Side-chain changes in a minibinder against ribonuclease P protein component

The target is ribonuclease P protein component.

Target sequence: MLSAAHRLRDGATFREAIRRGRRAGRQTLVVHLLVGEPVASQPARVGFVVSRAVGNAVIRNQVKRRLRHLAREHVSSLPGSAVLVVRALPPAANASAAELARDLERCLLRVGAEVTG

Starting binder sequence: MRYTEVFDEDGDMVLDLFMIPDEEGSGKGYISIFFSPKINEEELERSKKALKEAVEEAEKEIKNKKFVKELKRRVKEAVKEMEKAVEENKKANQ

The predicted pose of the binder on its target:
Amino acid sequence: MLSAAHRLRDGATFREAIRRGRRAGRQTLVVHLLVGEPVASQPARVGFVVSRAVGNAVIRNQVKRRLRHLAREHVSSLPGSAVLVVRALPPAANASAAELARDLERCLLRVGAEVTG
Amino acid sequence: MRYTEVFDEDGDMVLDLFMIPDEEGSGKGYISIFFSPKINEEELERSKKALKEAVEEAEKEIKNKKFVKELKRRVKEAVKEMEKAVEENKKANQ
Repeated sequence: MLSAAHRLRDGATFREAIRRGRRAGRQTLVVHLLVGEPVASQPARVGFVVSRAVGNAVIRNQVKRRLRHLAREHVSSLPGSAVLVVRALPPAANASAAELARDLERCLLRVGAEVTG
Repeated sequence: MRYTEVFDEDGDMVLDLFMIPDEEGSGKGYISIFFSPKINEEELERSKKALKEAVEEAEKEIKNKKFVKELKRRVKEAVKEMEKAVEENKKANQ
């Protein structure tokens, strides 16, 4: 479970990450990563967008839960000042956990959030 | 929220248009357009087609015509930038 310290709750910060962040996408999701000035001991923040285009409320909640779980595996790799926004695309509704994981990992690699090897 | 994406042969995103239409007139509408700086001619043509179709759908379905007008302006600007990027990428490969 993604801890409360890593949850993005501020709408303005959320929109800034989308506007100014680096962006990469795959079939099931898009990632926005904004890295600000380094601030000691501040944890990275992660937010999720799962719109009605993805599905009904049950489906959207399921997708959001799965993305939160997957993001937990990566949050410690993010710079402390980072804001990460994960935006689900309609194919996420029917994607396997493995597909979501692969797409998330590829997107994070492309925005420079992780170093391969 | 409406989405339009184009991907390269490896499945990586080349174009991303998403929007949150301002149907209520609240001023909370949003338009985001991104394209890969390494976009090539073939990807440019697919992206232009996708953007044209997205605008046509928006014209039919979104009631807020001021929002649609802004979308058309943003798309036109994005296409010009993509065309410039393709030309620059061609020169870099010379």

All structures and outcomes described here are computed predictions, and none has been verified by experiment.

1. The first design makes the change Y30F in the binder's third strand, where Tyr30 rests against target Ile18. In the model, the mutant looks like a large improvement, and it becomes the incumbent, the design on which further changes are made. Phe30 keeps the contact with target Ile18 and adds Arg15 and Arg19 of the same helix, while binder Lys28 gains a backbone hydrogen bond to target Arg15. Without its hydroxyl, the ring probably settles more easily against the nonpolar stems of these arginines.

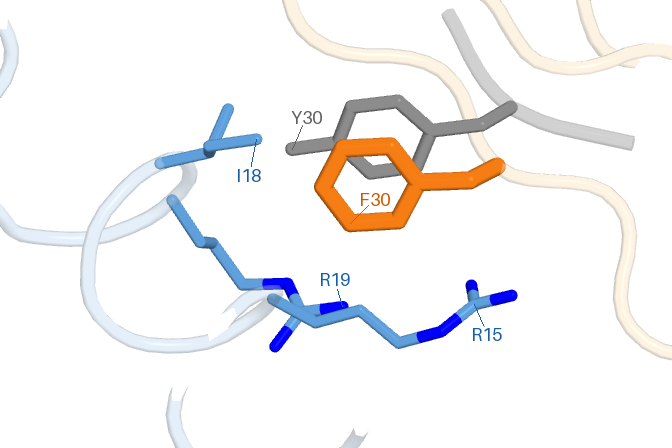
Y30F is shown beside target Arg15, Ile18 and Arg19, with the old side chain in gray, the new one in orange and target residues in blue. Each close-up shows one of several predicted models, with close polar atoms joined by dashes; the text counts only contacts that most of the models share.

2. G11Y puts a large ring in the binder's second strand, where Gly11 only grazes target Gly25, Arg26 and Gln27. The variant is predicted to bind far less tightly than the incumbent, so glycine stays. The model finds no reliable placement for this binder. There may be no room for a ring here, or the backbone may need glycine's flexibility.

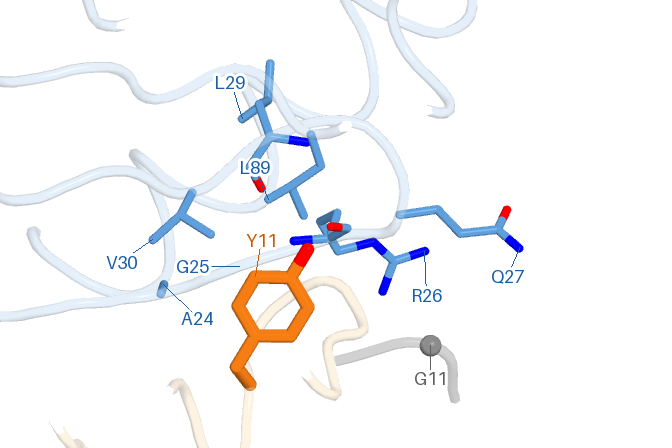
G11Y is laid onto the earlier design's pose, near target Gly25, Arg26 and Gln27.

3. F18P/F30Y alters two binder rings: Phe18, which contacts target Ile18, Val49 and Arg87, and Phe30, which contacts target Arg15, Ile18 and Arg19. With both changes, the complex is expected to be much less stable, and the incumbent stands. No convincing binding arrangement emerges. Tyr30 reverses the gain of design 1, and proline, lacking a backbone NH, may also disrupt the second strand.

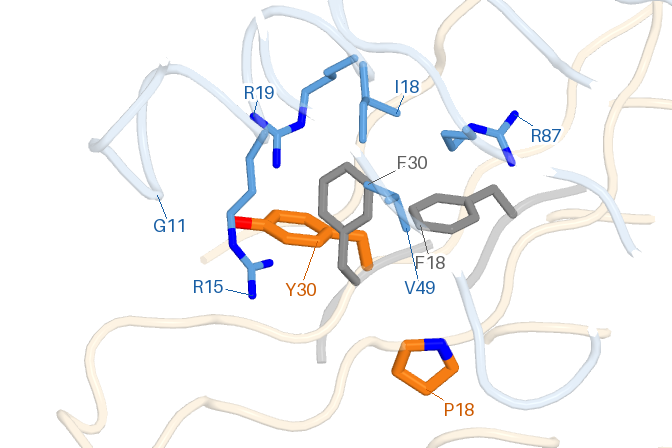
F18P/F30Y is overlaid on the earlier design's pose, with target Arg15, Ile18, Arg19, Val49 and Arg87.

4. Y3W/M13S replaces binder Tyr3, which touches target Ala53 and Pro90, and binder Met13, which lies across target Arg23, Ala24, Gly25 and Val30 and pairs its backbone with that of Gly25. The predicted call is sharply reduced binding, and neither change is kept. The binder's position becomes uncertain. Serine could leave the target strand uncovered, or tryptophan could crowd its surroundings, but this design cannot separate the two.

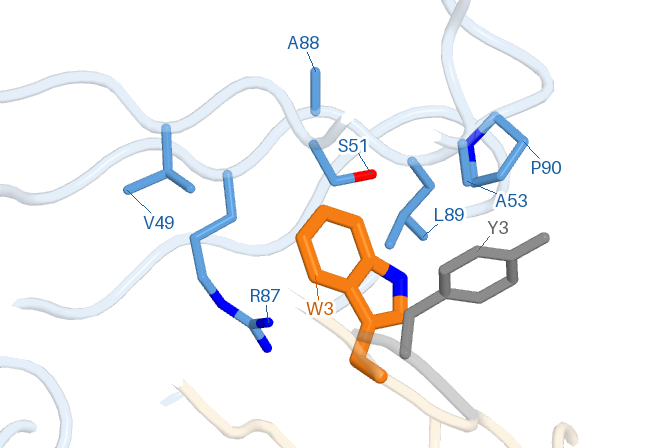
The Y3W change is shown near target Val49, Ser51, Ala53, Leu89 and Pro90.

5. F7Q exchanges a ring for an amide in the binder's first strand, where Phe7 leans on target Arg26 and Gln27. As modelled, the mutant looks like a big step backward, and Phe7 is retained. No dependable complex is found. A flat aromatic face likely covers these two target side chains in a way that flexible, polar glutamine cannot.

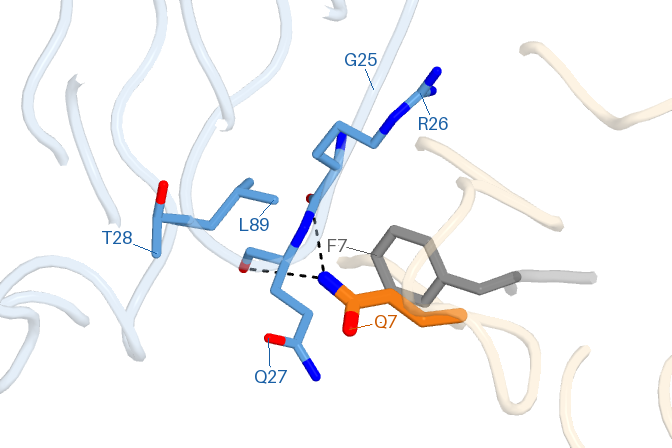
F7Q is shown with target Arg26, Gln27 and their neighbors.

6. D16G removes the side chain of binder Asp16, a second-strand residue that sits against target Arg23 and forms salt bridges with both Arg23 and Arg87. The variant is expected to bind much more weakly than the incumbent and is set aside. The model cannot place it with confidence. Losing the charge between two arginines is a likely cause, and glycine may loosen the strand too.

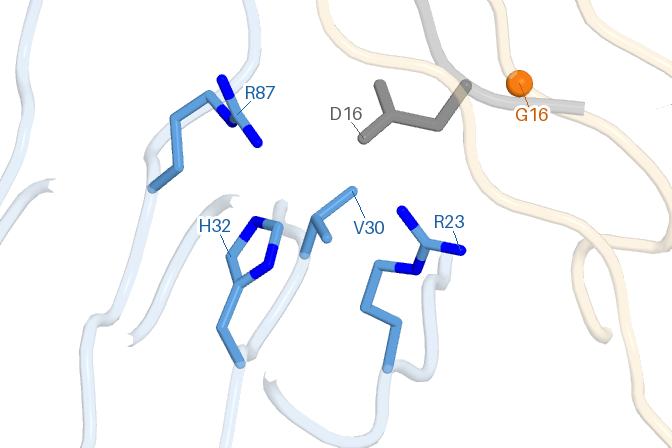
D16G is shown with target Arg23, Val30, His32 and Arg87.

7. M13I puts a branched side chain in place of binder Met13, which spans target Arg23, Ala24, Gly25 and Val30. If the binder takes this change, the computed complex is far less stable, so methionine stays. Ile13 touches only target Gly25 and loses the backbone hydrogen bond to it, and binder Tyr3 parts from target Ala53. Hydrophobicity alone seems insufficient: the site appears to need methionine's length and flexibility.

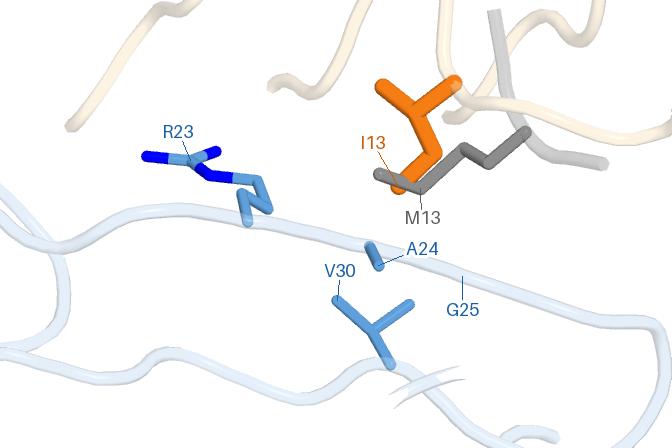
M13I is shown against target Arg23, Ala24, Gly25 and Val30.

8. M13D/F18E places acids at binder Met13, which covers target Arg23 to Gly25 and Val30, and binder Phe18, which meets target Ile18, Val49 and Arg87. The prediction is a severe loss of binding, and the incumbent is unchanged. No trustworthy pose results. Although the target is rich in arginine, both sites include nonpolar surface, where burying a charge is probably costly.

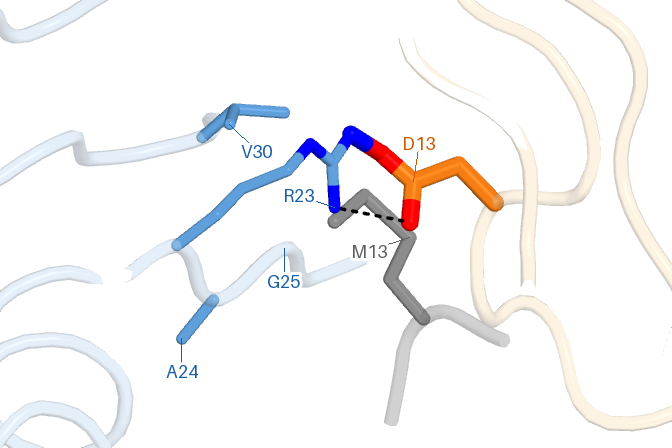
The M13D change is shown beside target Arg23, Ala24, Gly25 and Val30.

9. M13V/S32N changes binder Met13, with its contacts from target Arg23 to Gly25 and on Val30, together with binder Ser32, a third-strand residue hydrogen-bonded to target Arg23. In the model, this mutant looks like a major setback and is dropped. Its placement is unresolved. Valine is branched like isoleucine and shorter still, so it may share the problem of design 7, though Asn32 could contribute.

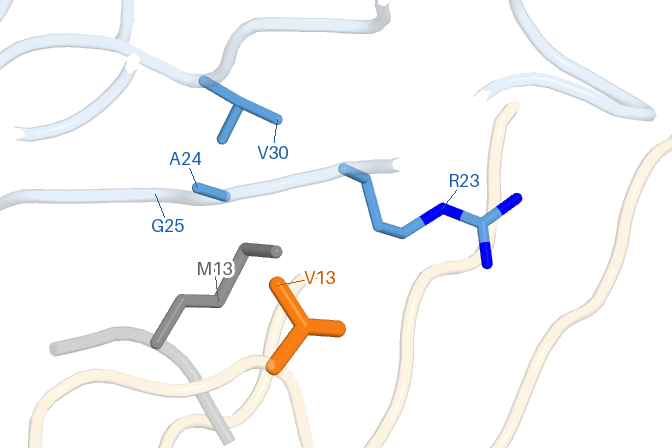
The M13V change is shown near target Arg23, Ala24, Gly25 and Val30.

10. D12H/F30I replaces binder Asp12, which forms salt bridges from the second strand to target Arg26, Arg106 and Arg110, and binder Phe30, which covers target Arg15, Ile18 and Arg19. The variant is predicted to bind far less tightly than the incumbent and is not kept. His12 makes only a hydrogen bond to target Arg26, and Ile30 reaches only target Arg15. Elsewhere, binder Tyr3 shifts from target Ala53 to Ser51, binder Ser32 gains a hydrogen bond to the target Ile18 backbone, and binder Glu5 and Lys28 lose their contacts. Lost charge pairing and thinner packing probably both matter.

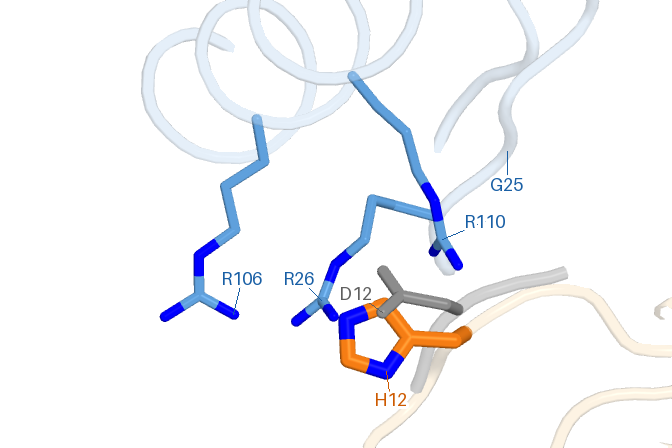
The D12H change is shown with target Gly25, Arg26, Arg106 and Arg110.

11. S32Y enlarges binder Ser32, the small hydrogen-bond partner of target Arg23. With this change, the complex is expected to be much less stable, and serine remains. The model settles on no clear arrangement. A plausible reading is that the space beside target Arg23 admits a small hydroxyl-bearing side chain but not a whole ring.

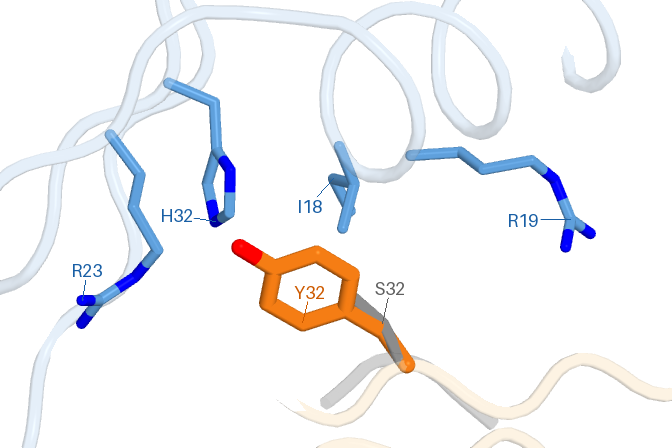
S32Y is shown among target Ile18, Arg19, Arg23 and His32.

12. E5N shortens and neutralizes binder Glu5, which rests on target Leu89 from the first strand. The predicted call is essentially no effect on binding, so the incumbent keeps Glu5. Asn5 also rests on target Leu89, which suggests that this contact needs neither the charge nor the full length of glutamate.

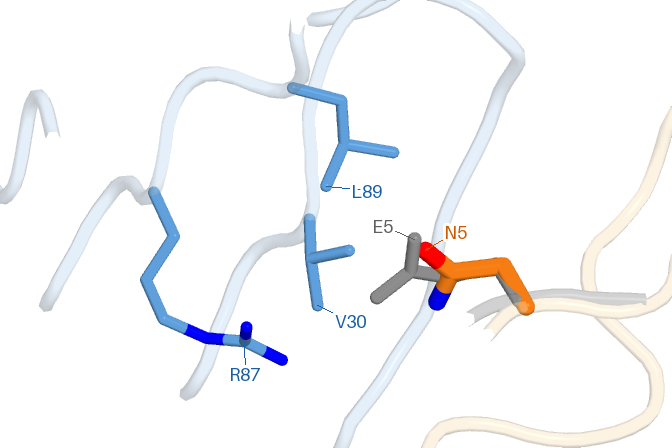
E5N is shown with target Val30, Arg87 and Leu89.

13. K28Y/S32N changes binder Lys28, a loop residue with a backbone hydrogen bond to target Arg15, and binder Ser32, which bonds to target Arg23. The modelled mutant looks like a long step backward, and both changes are discarded. Tyr28 makes no lasting contact with the target. Asn32 keeps the bond to target Arg23 and touches Ile18, and binder Tyr3 picks up target Ser51. The lost loop bond may outweigh these additions, but neither change is tested alone.

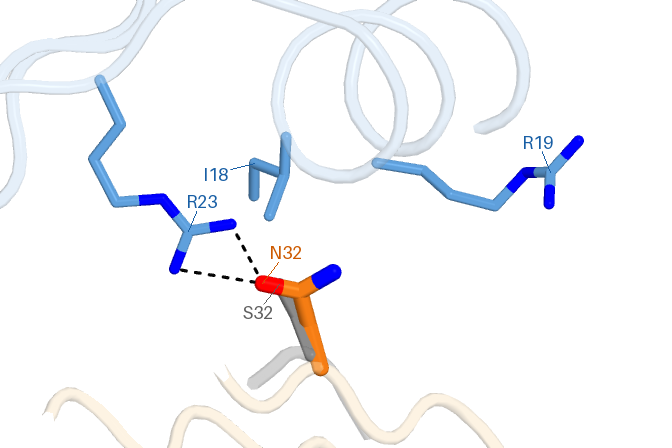
The S32N change is shown beside target Ile18, Arg19 and Arg23.

14. Y3S/F18Y trims binder Tyr3, which contacts target Ala53 and Pro90, and adds a hydroxyl to binder Phe18, which contacts target Ile18, Val49 and Arg87. The variant is predicted to bind more tightly than the incumbent and replaces it, carrying both changes forward with Y30F. Ser3 merely brushes target Arg87 and Leu89, while Tyr18 holds target Ile18 and Arg87 but no longer Val49. These contacts do not explain the gain, and neither change can be credited alone.

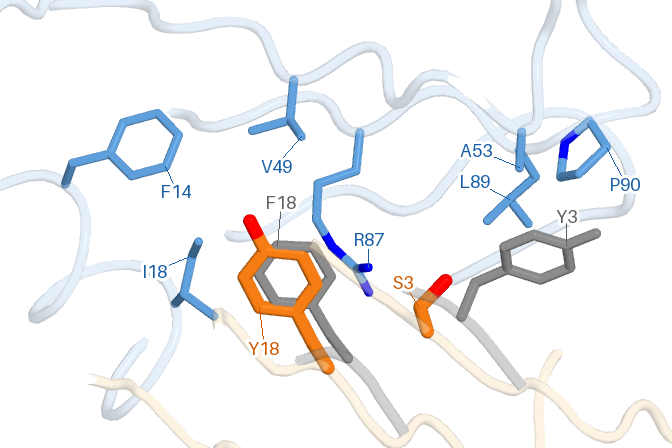
Y3S/F18Y is shown with target Ile18, Val49, Ala53, Arg87, Leu89 and Pro90.

15. F7K puts a positive charge where binder Phe7 lies against target Arg26 and Gln27. With lysine there, the computed complex is far less stable, and the incumbent holds. No reliable pose is obtained. Repulsion from target Arg26 may contribute, but neutral glutamine also fares badly, so loss of the ring is the simpler inference.

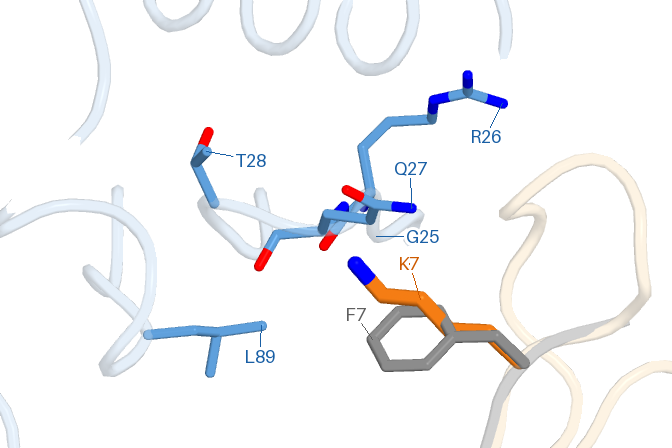
F7K is laid onto the earlier design's pose, near target Arg26 and Gln27.

16. D16S substitutes a small, neutral side chain for binder Asp16, the salt-bridge partner of target Arg23 and Arg87. The prediction is greatly reduced binding, so aspartate stays. Ser16 scarcely reaches either arginine. Taken with D16G, this points to the missing carboxylate, more than glycine's flexibility, as the likely cause of both losses.

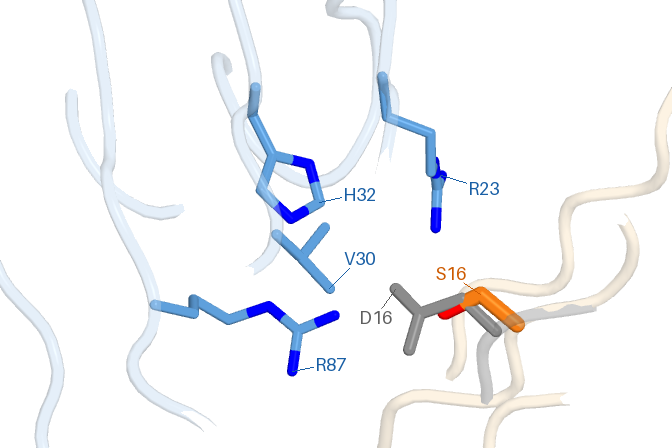
D16S is shown near target Arg23, Val30, His32 and Arg87.

17. F34G removes the ring of binder Phe34, which leans on target Arg23 from the third strand. In the model, the mutant looks like an improvement, and it becomes the incumbent. Gly34 has only a glancing contact with target Arg23, so its own contacts do not account for the gain. Perhaps the ring restricts how that arginine meets binder Asp16 and Ser32.

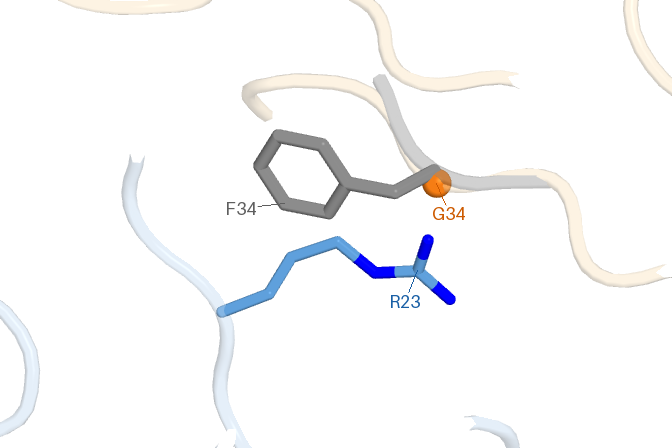
F34G is shown beside target Arg23.

18. E5H replaces binder Glu5, which in the present incumbent both touches target Leu89 and forms a salt bridge with target Arg87. The variant is expected to bind less tightly than the incumbent, and Glu5 is kept. His5 preserves the leucine contact but not the salt bridge, which probably explains the loss. That would fit the neutral result of E5N, made on a design lacking this bridge.

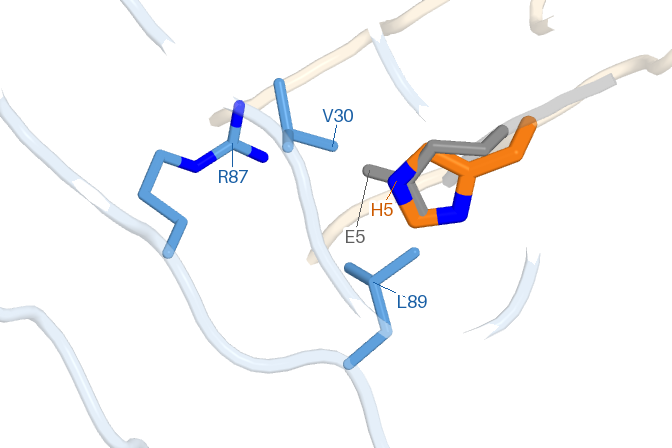
E5H is shown with target Val30, Arg87 and Leu89.

19. D12W/G34W installs tryptophans at binder Asp12, which pairs with target Arg26, Arg106 and Arg110, and binder Gly34, which just skims target Arg23. With both changes, the complex is predicted to be much less stable, and the incumbent stands. The binder cannot be placed reliably. The design removes an acid from an arginine cluster and returns bulk to position 34, and either could be responsible.

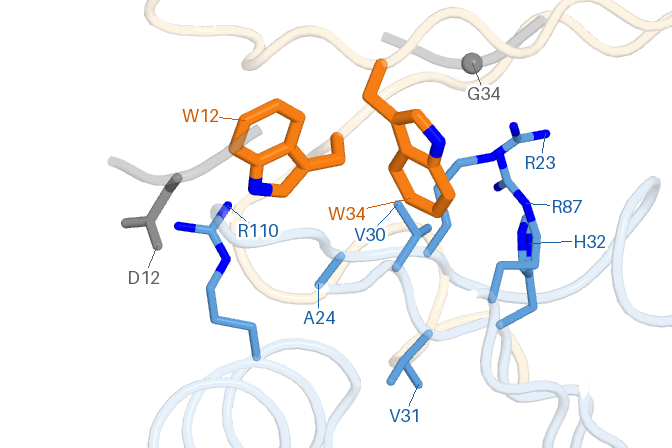
D12W/G34W is overlaid on the earlier design's pose, with target residues including Arg23, Arg87 and Arg110.

The best design overall is design 17, which carries Y3S/F18Y/Y30F/F34G. It has a confidently modelled interface and is predicted to bind far better than the starting binder.

Its sequence: MRSTEVFDEDGDMVLDLYMIPDEEGSGKGFISIGFSPKINEEELERSKKALKEAVEEAEKEIKNKKFVKELKRRVKEAVKEMEKAVEENKKANQ

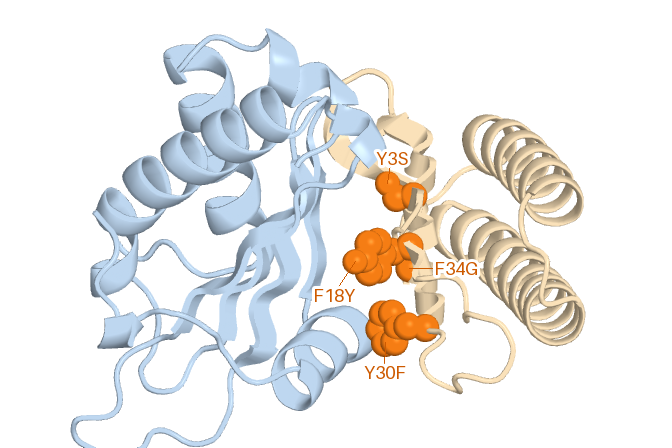
The whole final complex is shown with the target in pale blue, the binder in pale orange and the side chains that differ from the start as orange spheres.

For this target, the predictions favor a binder that meets an arginine-rich surface with well-placed acids and aromatic rings. Binder Asp12 pairs with target Arg26, Arg106 and Arg110, and binder Asp16 with target Arg23 and Arg87. The evidence is cleanest for Asp16, where single changes isolate the effect. Binder Glu5 seems to matter less, and mainly when it reaches target Arg87.

For packing, the predictions favor phenylalanine at binder position 7, against target Arg26 and Gln27, and at position 30, against the target helix bearing Arg15, Ile18 and Arg19. Binder position 13 suits a long, unbranched methionine, with its backbone bonded to target Gly25. Binder position 18 is aromatic in every favored design, lying on target Ile18 and Arg87.

The predictions also favor small residues at binder positions 11, 32 and 34, and position 3 can do without its ring. They argue against adding bulk at those three small sites, shortening or branching Met13, making Phe7 polar, or removing the aspartates. Designs with proline or glutamate at binder position 18, or tyrosine at 28, also fare poorly in the model, though each carries a second change that may share the blame.